User: The target is a DUF3263 domain-containing protein from Corynebacterium.

Target sequence: MNNDWSDSHGNILSMLSADDLTLLEFEAHAPHAIGAKEEAIRATFGISPVRYYQRLNVIIDTPEAMKVNPTLVSRLRRRAGKID

Starting antibody Fv, numbered sequentially along each chain: VH: QVQLVQSGAEVKKPGSSVKVSCKASGGLSRSDTIHWVRQAPGQGLEWMGIINLFVGRTYYNQRFKGRVTITADESTSTAYMELSSLRSEDTAVYYCARVRITGPSDTKDQVWGQGTLVTVSS VL: DIVMTQTPLSLSVTPGQPASISCRSSQSLENGYGENLLHWYLQKPGQSPQLLIYEASNRASGVPDRFSGSGSGTDFTLKISRVEAEDVGVYYCMQDLDVHYTFGQGTKLEIK

Modelled complex:
């Protein structure tokens, strides 16, 4: 159930675009208040907060994201793992 | 095949509350967003709200004025929708739908529950 | 709210003939990534809705290729190249541009 490559190798077809990297950088520095963060998401990217979270979830499963910001990505993966 | 199984039909009095459950046989994950949609008899579809399971964030249709509460229980793979202060116009079939992302699009993989008839009558 | 207007509201089609359904939105459904967040659903009699087309033109898994979607911005079309008996039901367009999602009124497809 996991996946194509998502457990360990499932990111072979998952490459980060420039937009994906910008989204990850935004997450690293985003406002803490959820309302302010979601409005900043709309203003910065022109997408809904729901679409932002879904893209972020995909991004953090890539080895490229782990290389870029291992502390952030590790934290986000641990939070998401609570659902498993 | 993943299935969403909803709780059974209910008959309720005006002013009461109903809580509809939606169990995902293949489990729920951080990749999932759970939507709730209703359909009054002979009418079209009306979006009620969503929960994003990655961050636990909920969004509601303001037409319900705070009467809707959407939650999820990861340990039982079950989502819930509670509608309070029921009125006769809340009589409808209530559906849950799971949207799971397997790439950049958030509508690629959807599964719908079978629907739950809620009848509100005196 | 983004208003979604479908035309026609009802179709009666001889099997084997084509069908076309229009959906217009009160504002552009294109997001900052250039994606058109317009989707088509079919609700067959007595069943839950099922996704047919996502993001204007992409067929969902298992959807026959006689279904196609096109359009951008505010004007979108669903086409069925040859209607079959199993295509009977109500077709809805839906937008999820931001978190207040809305559906069109529905188009009922019947067989003559």

All structures and outcomes here are computed predictions, with nothing measured in a lab.

If the starting design acquires VH Y59N, which way does binding move?

Model: Sharply downward, the prediction says. VH Tyr59 in CDR-H2 hydrogen-bonds to target Glu38 and rests against both it and Val50. Asparagine is probably too short to do both jobs, though the variant has no reliable modelled placement. The starting design remains the current lead.

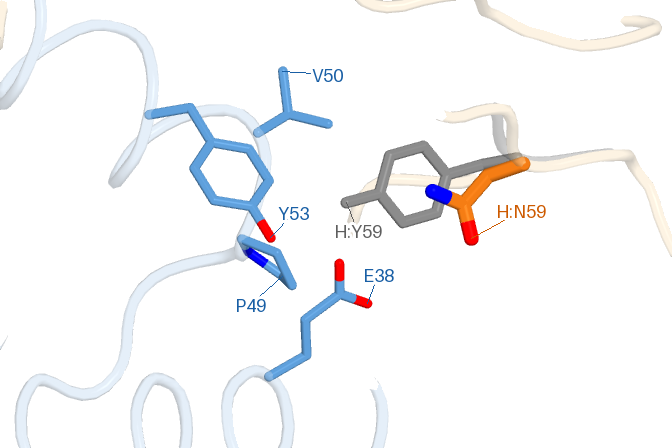
VH Y59N overlaid on the earlier pose, with the old side chain gray, the new one orange, and target Glu38, Pro49, Val50 and Tyr53 blue. Each close-up shows one of several predicted models, with close polar atoms joined by dashes; the description keeps to bonds found in a majority of the models.

User: Does a design with VH I50L, VH F54L and VL L97I outperform the current lead?

Model: No, it is predicted to underperform badly. In CDR-H2, VH Phe54 lies against target Tyr53, Leu56, Ile60 and Ala80. Leucine picks up Asn57 but loses Ile60 and Ala80. VH Leu50 still meets target Val50, and VL Ile97 still only grazes target Ser48. Poorer coverage of the hydrophobic patch is plausibly the cause, but no mutation is isolated.

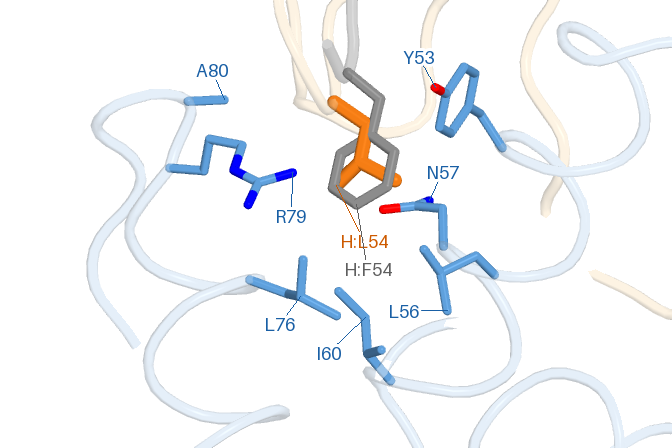
VH F54L among target Tyr53, Leu56, Asn57, Ile60 and Ala80.

User: Would the antibody bind better or worse after VH Y59V?

Model: Far worse, by prediction, and no dependable pose emerges. Valine is hydrophobic but lacks tyrosine's reach and hydroxyl, suggesting that a small greasy side chain cannot serve both target Glu38 and Val50.

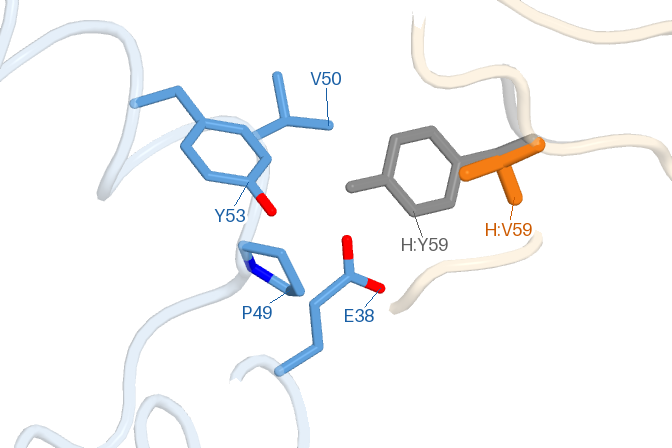
VH Y59V overlaid on the earlier pose, near target Glu38 and Val50.

User: Does the VH D106F design hold onto the target as well as before?

Model: Yes, and it is expected to hold better. VH Asp106 in CDR-H3 forms a salt bridge with target Arg51, whereas phenylalanine packs against target Arg55 and Val58. Burying this helix surface may be worth more than the charge pair, since VL Glu35 and VL Glu55 already pair with target Arg51. This becomes the current lead.

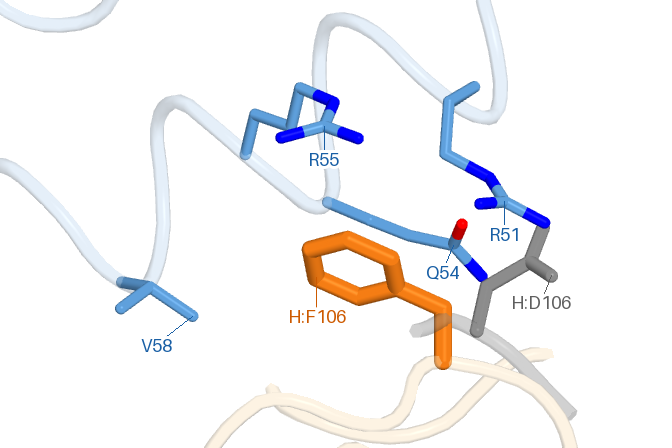
VH D106F beside target Arg51, Gln54, Arg55 and Val58.

User: If the current lead gains VL V99T, where does binding go?

Model: Probably nowhere; the prediction stays about flat. VL Val99 in CDR-L3 skims target Arg42 and Val50, while threonine hydrogen-bonds to Arg42 and contacts Pro49. The new bond may only repay the cost of shedding water. The mutation is not adopted here.

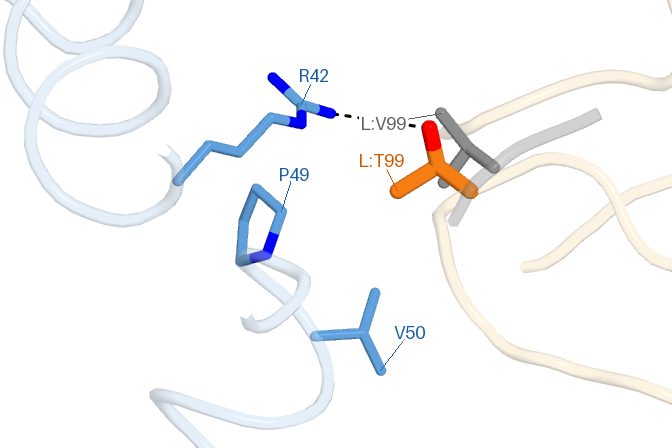
VL V99T near target Arg42, Pro49 and Val50.

User: Does VH R30S outperform the current lead?

Model: Yes, in the prediction it does. VH Arg30 in CDR-H1 hydrogen-bonds to target Asn57, touches Ala80 and pairs with Asp61. Serine bonds to Asn57 through its own backbone and keeps Ala80, but gives up the salt bridge. The contacts do not explain the gain. VH Ser30 joins VH Phe106 in the current lead.

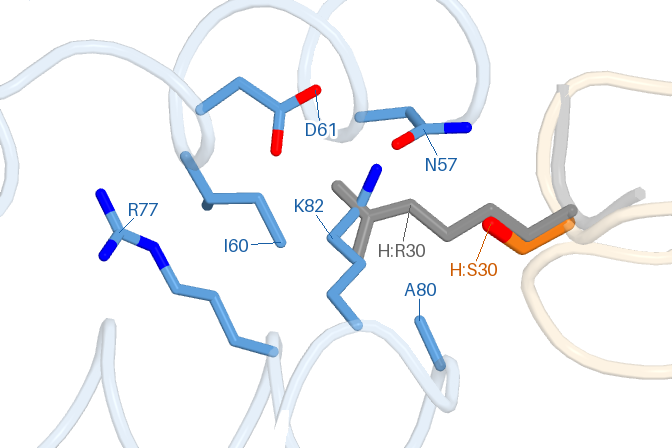
VH R30S near target Asn57, Asp61 and Ala80.

User: Is binding better or worse with VH S31H, VH Y59K and VH I101F together?

Model: Much worse, as computed, with no trustworthy pose. In the current lead, VH Ser31 brushes target Asn57, and VH Ile101 sits against target Gln54, Asn57 and Val58. Both become bulkier, while VH Tyr59 gives way to a flexible lysine. Losing that tyrosine fits the earlier declines, but the three effects cannot be separated.

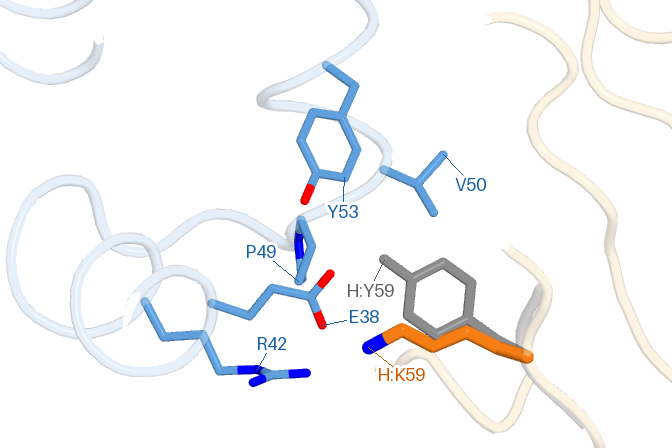
VH Y59K overlaid on the earlier pose, near target Glu38, Arg42 and Val50.

User: With VH Y59M, VH F106D and VL Y33M, does the antibody hold on as well?

Model: No, its predicted hold is far weaker. VH Met59 touches target Pro49 and Val50 but loses Glu38. VH Asp106 makes no lasting contact where phenylalanine covers target Arg51, Gln54 and Arg55. In CDR-L1, VL Met33 keeps tyrosine's contacts with target Asp19, Ile47 and Arg55 and adds Phe45.

Elsewhere, VH Thr33 gains a hydrogen bond to target Gln54, VH Ile50 meets target Val50, and VH Ile101 loses target Asn57. Earlier single mutations make the two VH changes the likelier causes.

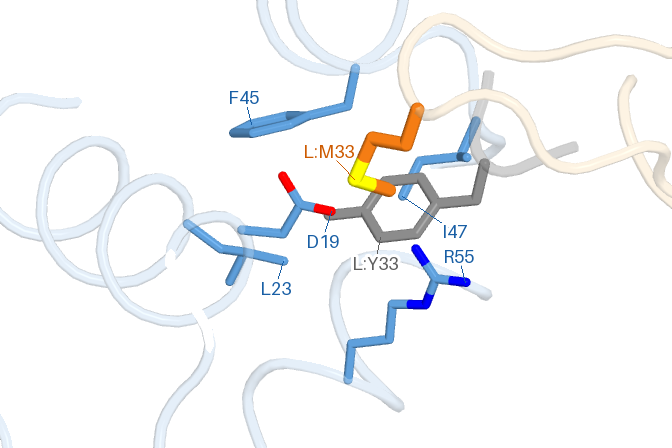
VL Y33M among target Asp19, Phe45, Ile47 and Arg55.

User: Which direction would binding take with VH I101N?

Model: Steeply downward, according to the prediction. VH Ile101 gives CDR-H3 a nonpolar surface against target Gln54, Asn57 and Val58. Asparagine is similar in size but polar, so hydrophobic packing probably matters here, although the variant's placement is too uncertain to confirm that.

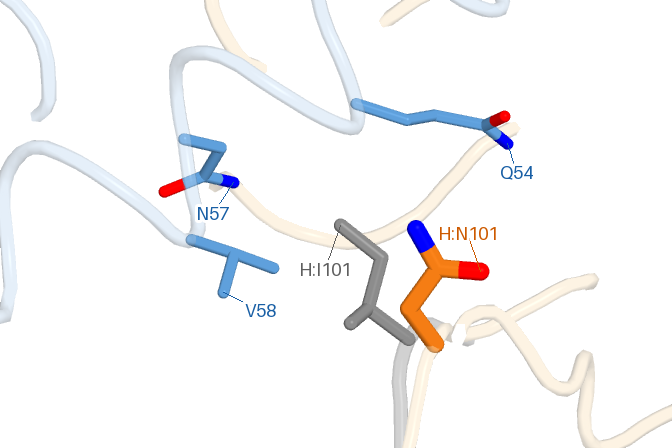
VH I101N overlaid on the earlier pose, beside target Gln54, Asn57 and Val58.

User: Does VL E55D beat the current lead?

Model: No, they are predicted to perform alike. VL Glu55 in CDR-L2 forms a salt bridge with target Arg51 that the shorter aspartate does not sustain. That bridge seems dispensable, perhaps because VL Glu35 engages the same arginine. The current lead keeps glutamate.

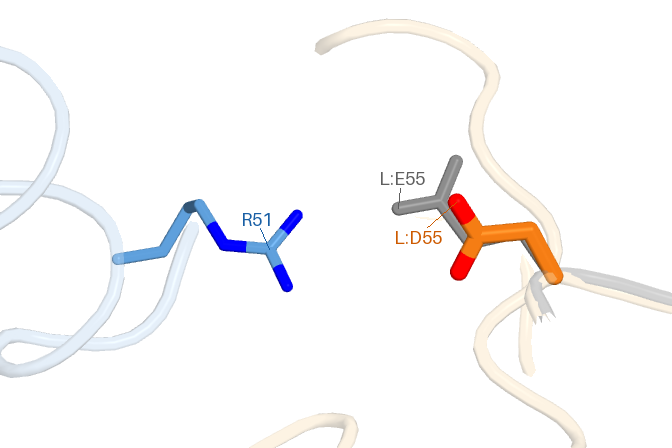
VL E55D near target Arg51.

User: Would the antibody bind better or worse after VH N52Y?

Model: Far worse, as modelled. VH Asn52 in CDR-H2 lightly touches target Val50, Tyr53 and Gln54. Tyrosine presses against the latter two and hydrogen-bonds to their backbone, while VH Ile101 loses target Asn57. Despite its added contacts, the large ring may disturb the surrounding fit.

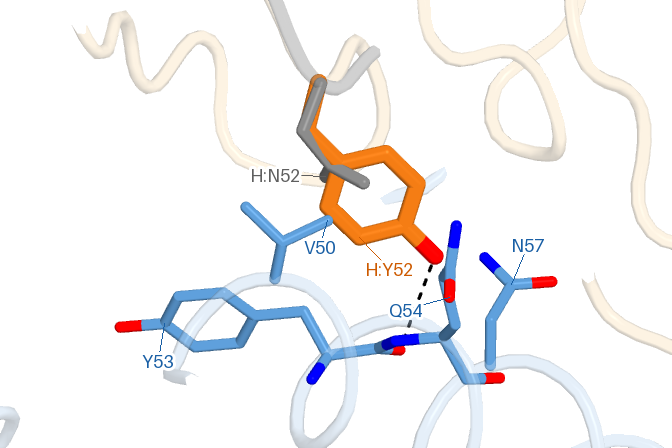
VH N52Y beside target Val50, Tyr53, Gln54 and Asn57.

User: Does the VH T33F design keep its grip?

Model: No, it is expected to hold on much less well. VH Thr33 in CDR-H1 just reaches target Val50 and Gln54, while phenylalanine packs against both and Tyr53. Those contacts alone do not explain the drop, though the space may be too tight for a ring.

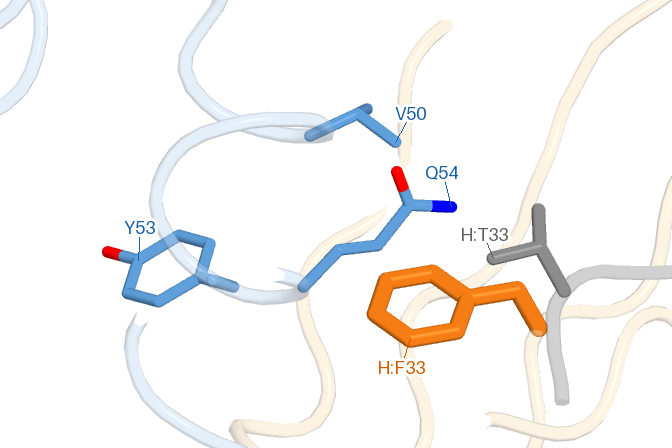
VH T33F beside target Val50, Tyr53 and Gln54.

User: Suppose the current lead acquires VH S31L, VL E35W and VL D98W. How does binding move?

Model: Far downward in the prediction, with no credible pose. VL Glu35 in CDR-L1 pairs with target Arg51 and Arg55, and VL Asp98 in CDR-L3 with target Arg42. Bulky, neutral tryptophans cannot replace those salt bridges. That is a likely cause, though leucine at VH position 31, near target Asn57, could contribute.

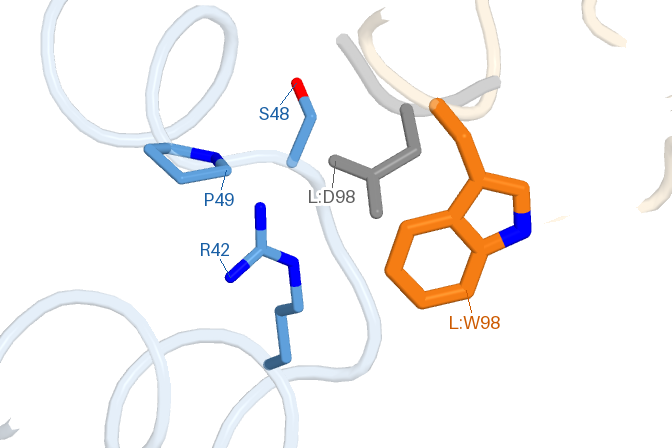
VL D98W overlaid on the earlier pose, near target Arg42, Ser48 and Pro49.

User: Does VL L97H outperform the current lead?

Model: No, their computed binding is similar. At this CDR-L3 position, leucine and histidine both scarcely reach target Ser48, so there seems little to gain or lose between them. The current lead stands.

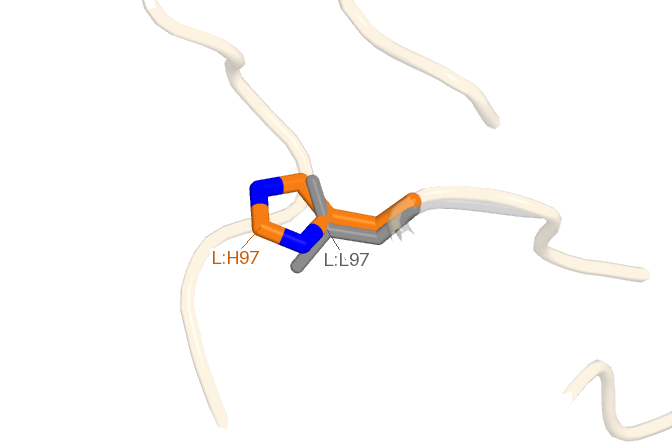
VL L97H, with no target residue close enough to be drawn.

User: Would binding be better or worse after VH N52V, VL L97R and VL V99T?

Model: Better, by prediction. VH Val52 settles against target Val50, which asparagine only brushes. VL Arg97 reaches the backbone of target Gly46 with a hydrogen bond that leucine cannot make. VL Thr99 again bonds to target Arg42 and contacts Pro49. Its neutral result alone in an earlier design points toward the other two mutations or a combined effect. All three enter the current lead.

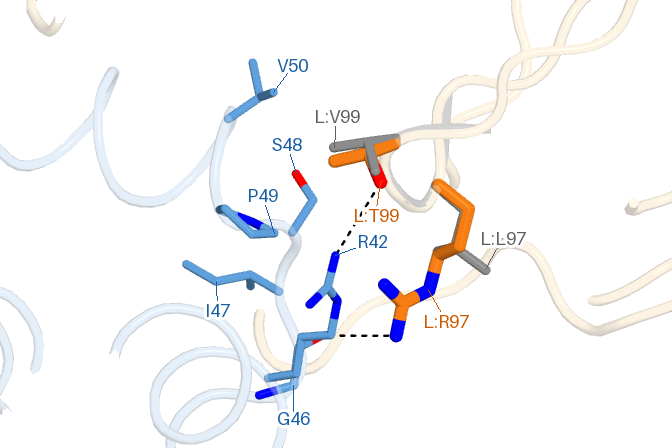
VL V99T and VL L97R near target Arg42, Gly46, Ser48 and Pro49.

User: Does the antibody hold on as well with VL N31R?

Model: No, its modelled hold is weaker. VL Asn31 in CDR-L1 rests against target Ile47. Arginine keeps that contact and bonds to the backbone of target Gly46, but VL Arg97 loses its own bond there. The two arginines may compete or repel each other, and a new bond from VH Ser30 to target Lys82 apparently does not compensate. The mutation is dropped.

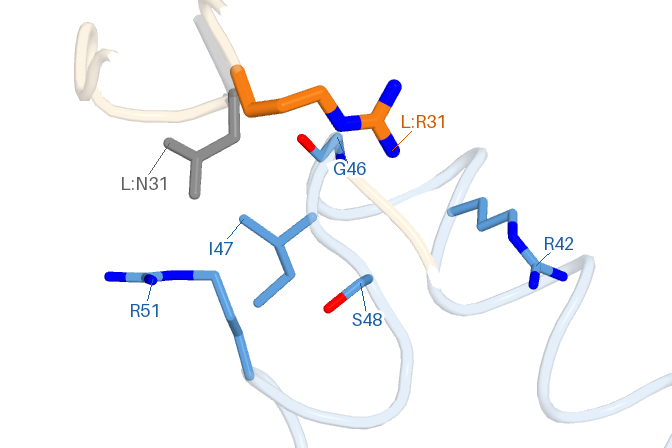
VL N31R near target Gly46, Ile47 and Arg51.

User: Which design ranks best overall, and what does this target want from a binder?

Model: The best carries VH R30S, N52V and D106F with VL L97R and V99T. It is predicted to bind far better than the start, with a confidently modelled interface.

Its sequence: VH: QVQLVQSGAEVKKPGSSVKVSCKASGGLSSSDTIHWVRQAPGQGLEWMGIIVLFVGRTYYNQRFKGRVTITADESTSTAYMELSSLRSEDTAVYYCARVRITGPSFTKDQVWGQGTLVTVSS VL: DIVMTQTPLSLSVTPGQPASISCRSSQSLENGYGENLLHWYLQKPGQSPQLLIYEASNRASGVPDRFSGSGSGTDFTLKISRVEAEDVGVYYCMQDRDTHYTFGQGTKLEIK

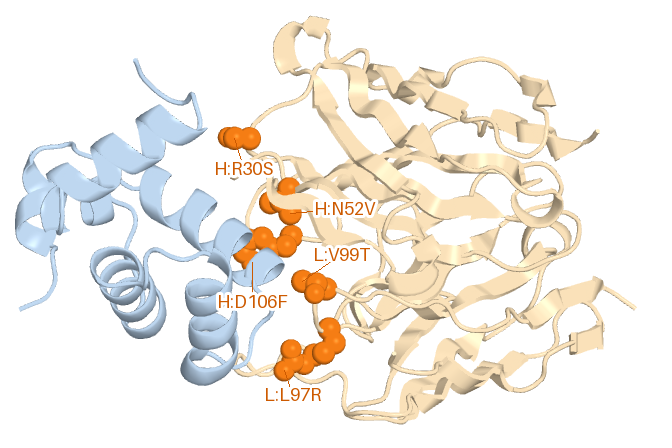
The whole final complex, with the target pale blue, the binder pale orange and side chains that differ from the start as orange spheres.

The predictions favor hydrophobic and aromatic VH side chains along the target helix running from Pro49 to Ile60. VH Phe54 covers target Tyr53, Leu56 and Ile60, VH Ile101 and VH Phe106 meet target Gln54 and Val58, and VH Tyr59 combines packing against target Val50 with a hydrogen bond to Glu38. Compact residues appear to suit VH positions 30, 33 and 52.

From VL, they favor polar partners: acidic Glu35 and Asp98 for the target's arginines, with VL Gly32 and VL Arg97 bonding to the backbone of target Gly46. VL positions 55, 97 and 99 tolerate some variation.

They argue against replacing VH Tyr59, making VH position 101 polar, putting rings at VH positions 33 or 52, or adding VL Arg31 alongside VL Arg97. Shrinking VH Phe54 or removing VL Glu35 and VL Asp98 also looks risky, though that evidence comes only from combined mutations. Extra contacts alone do not ensure better predicted binding.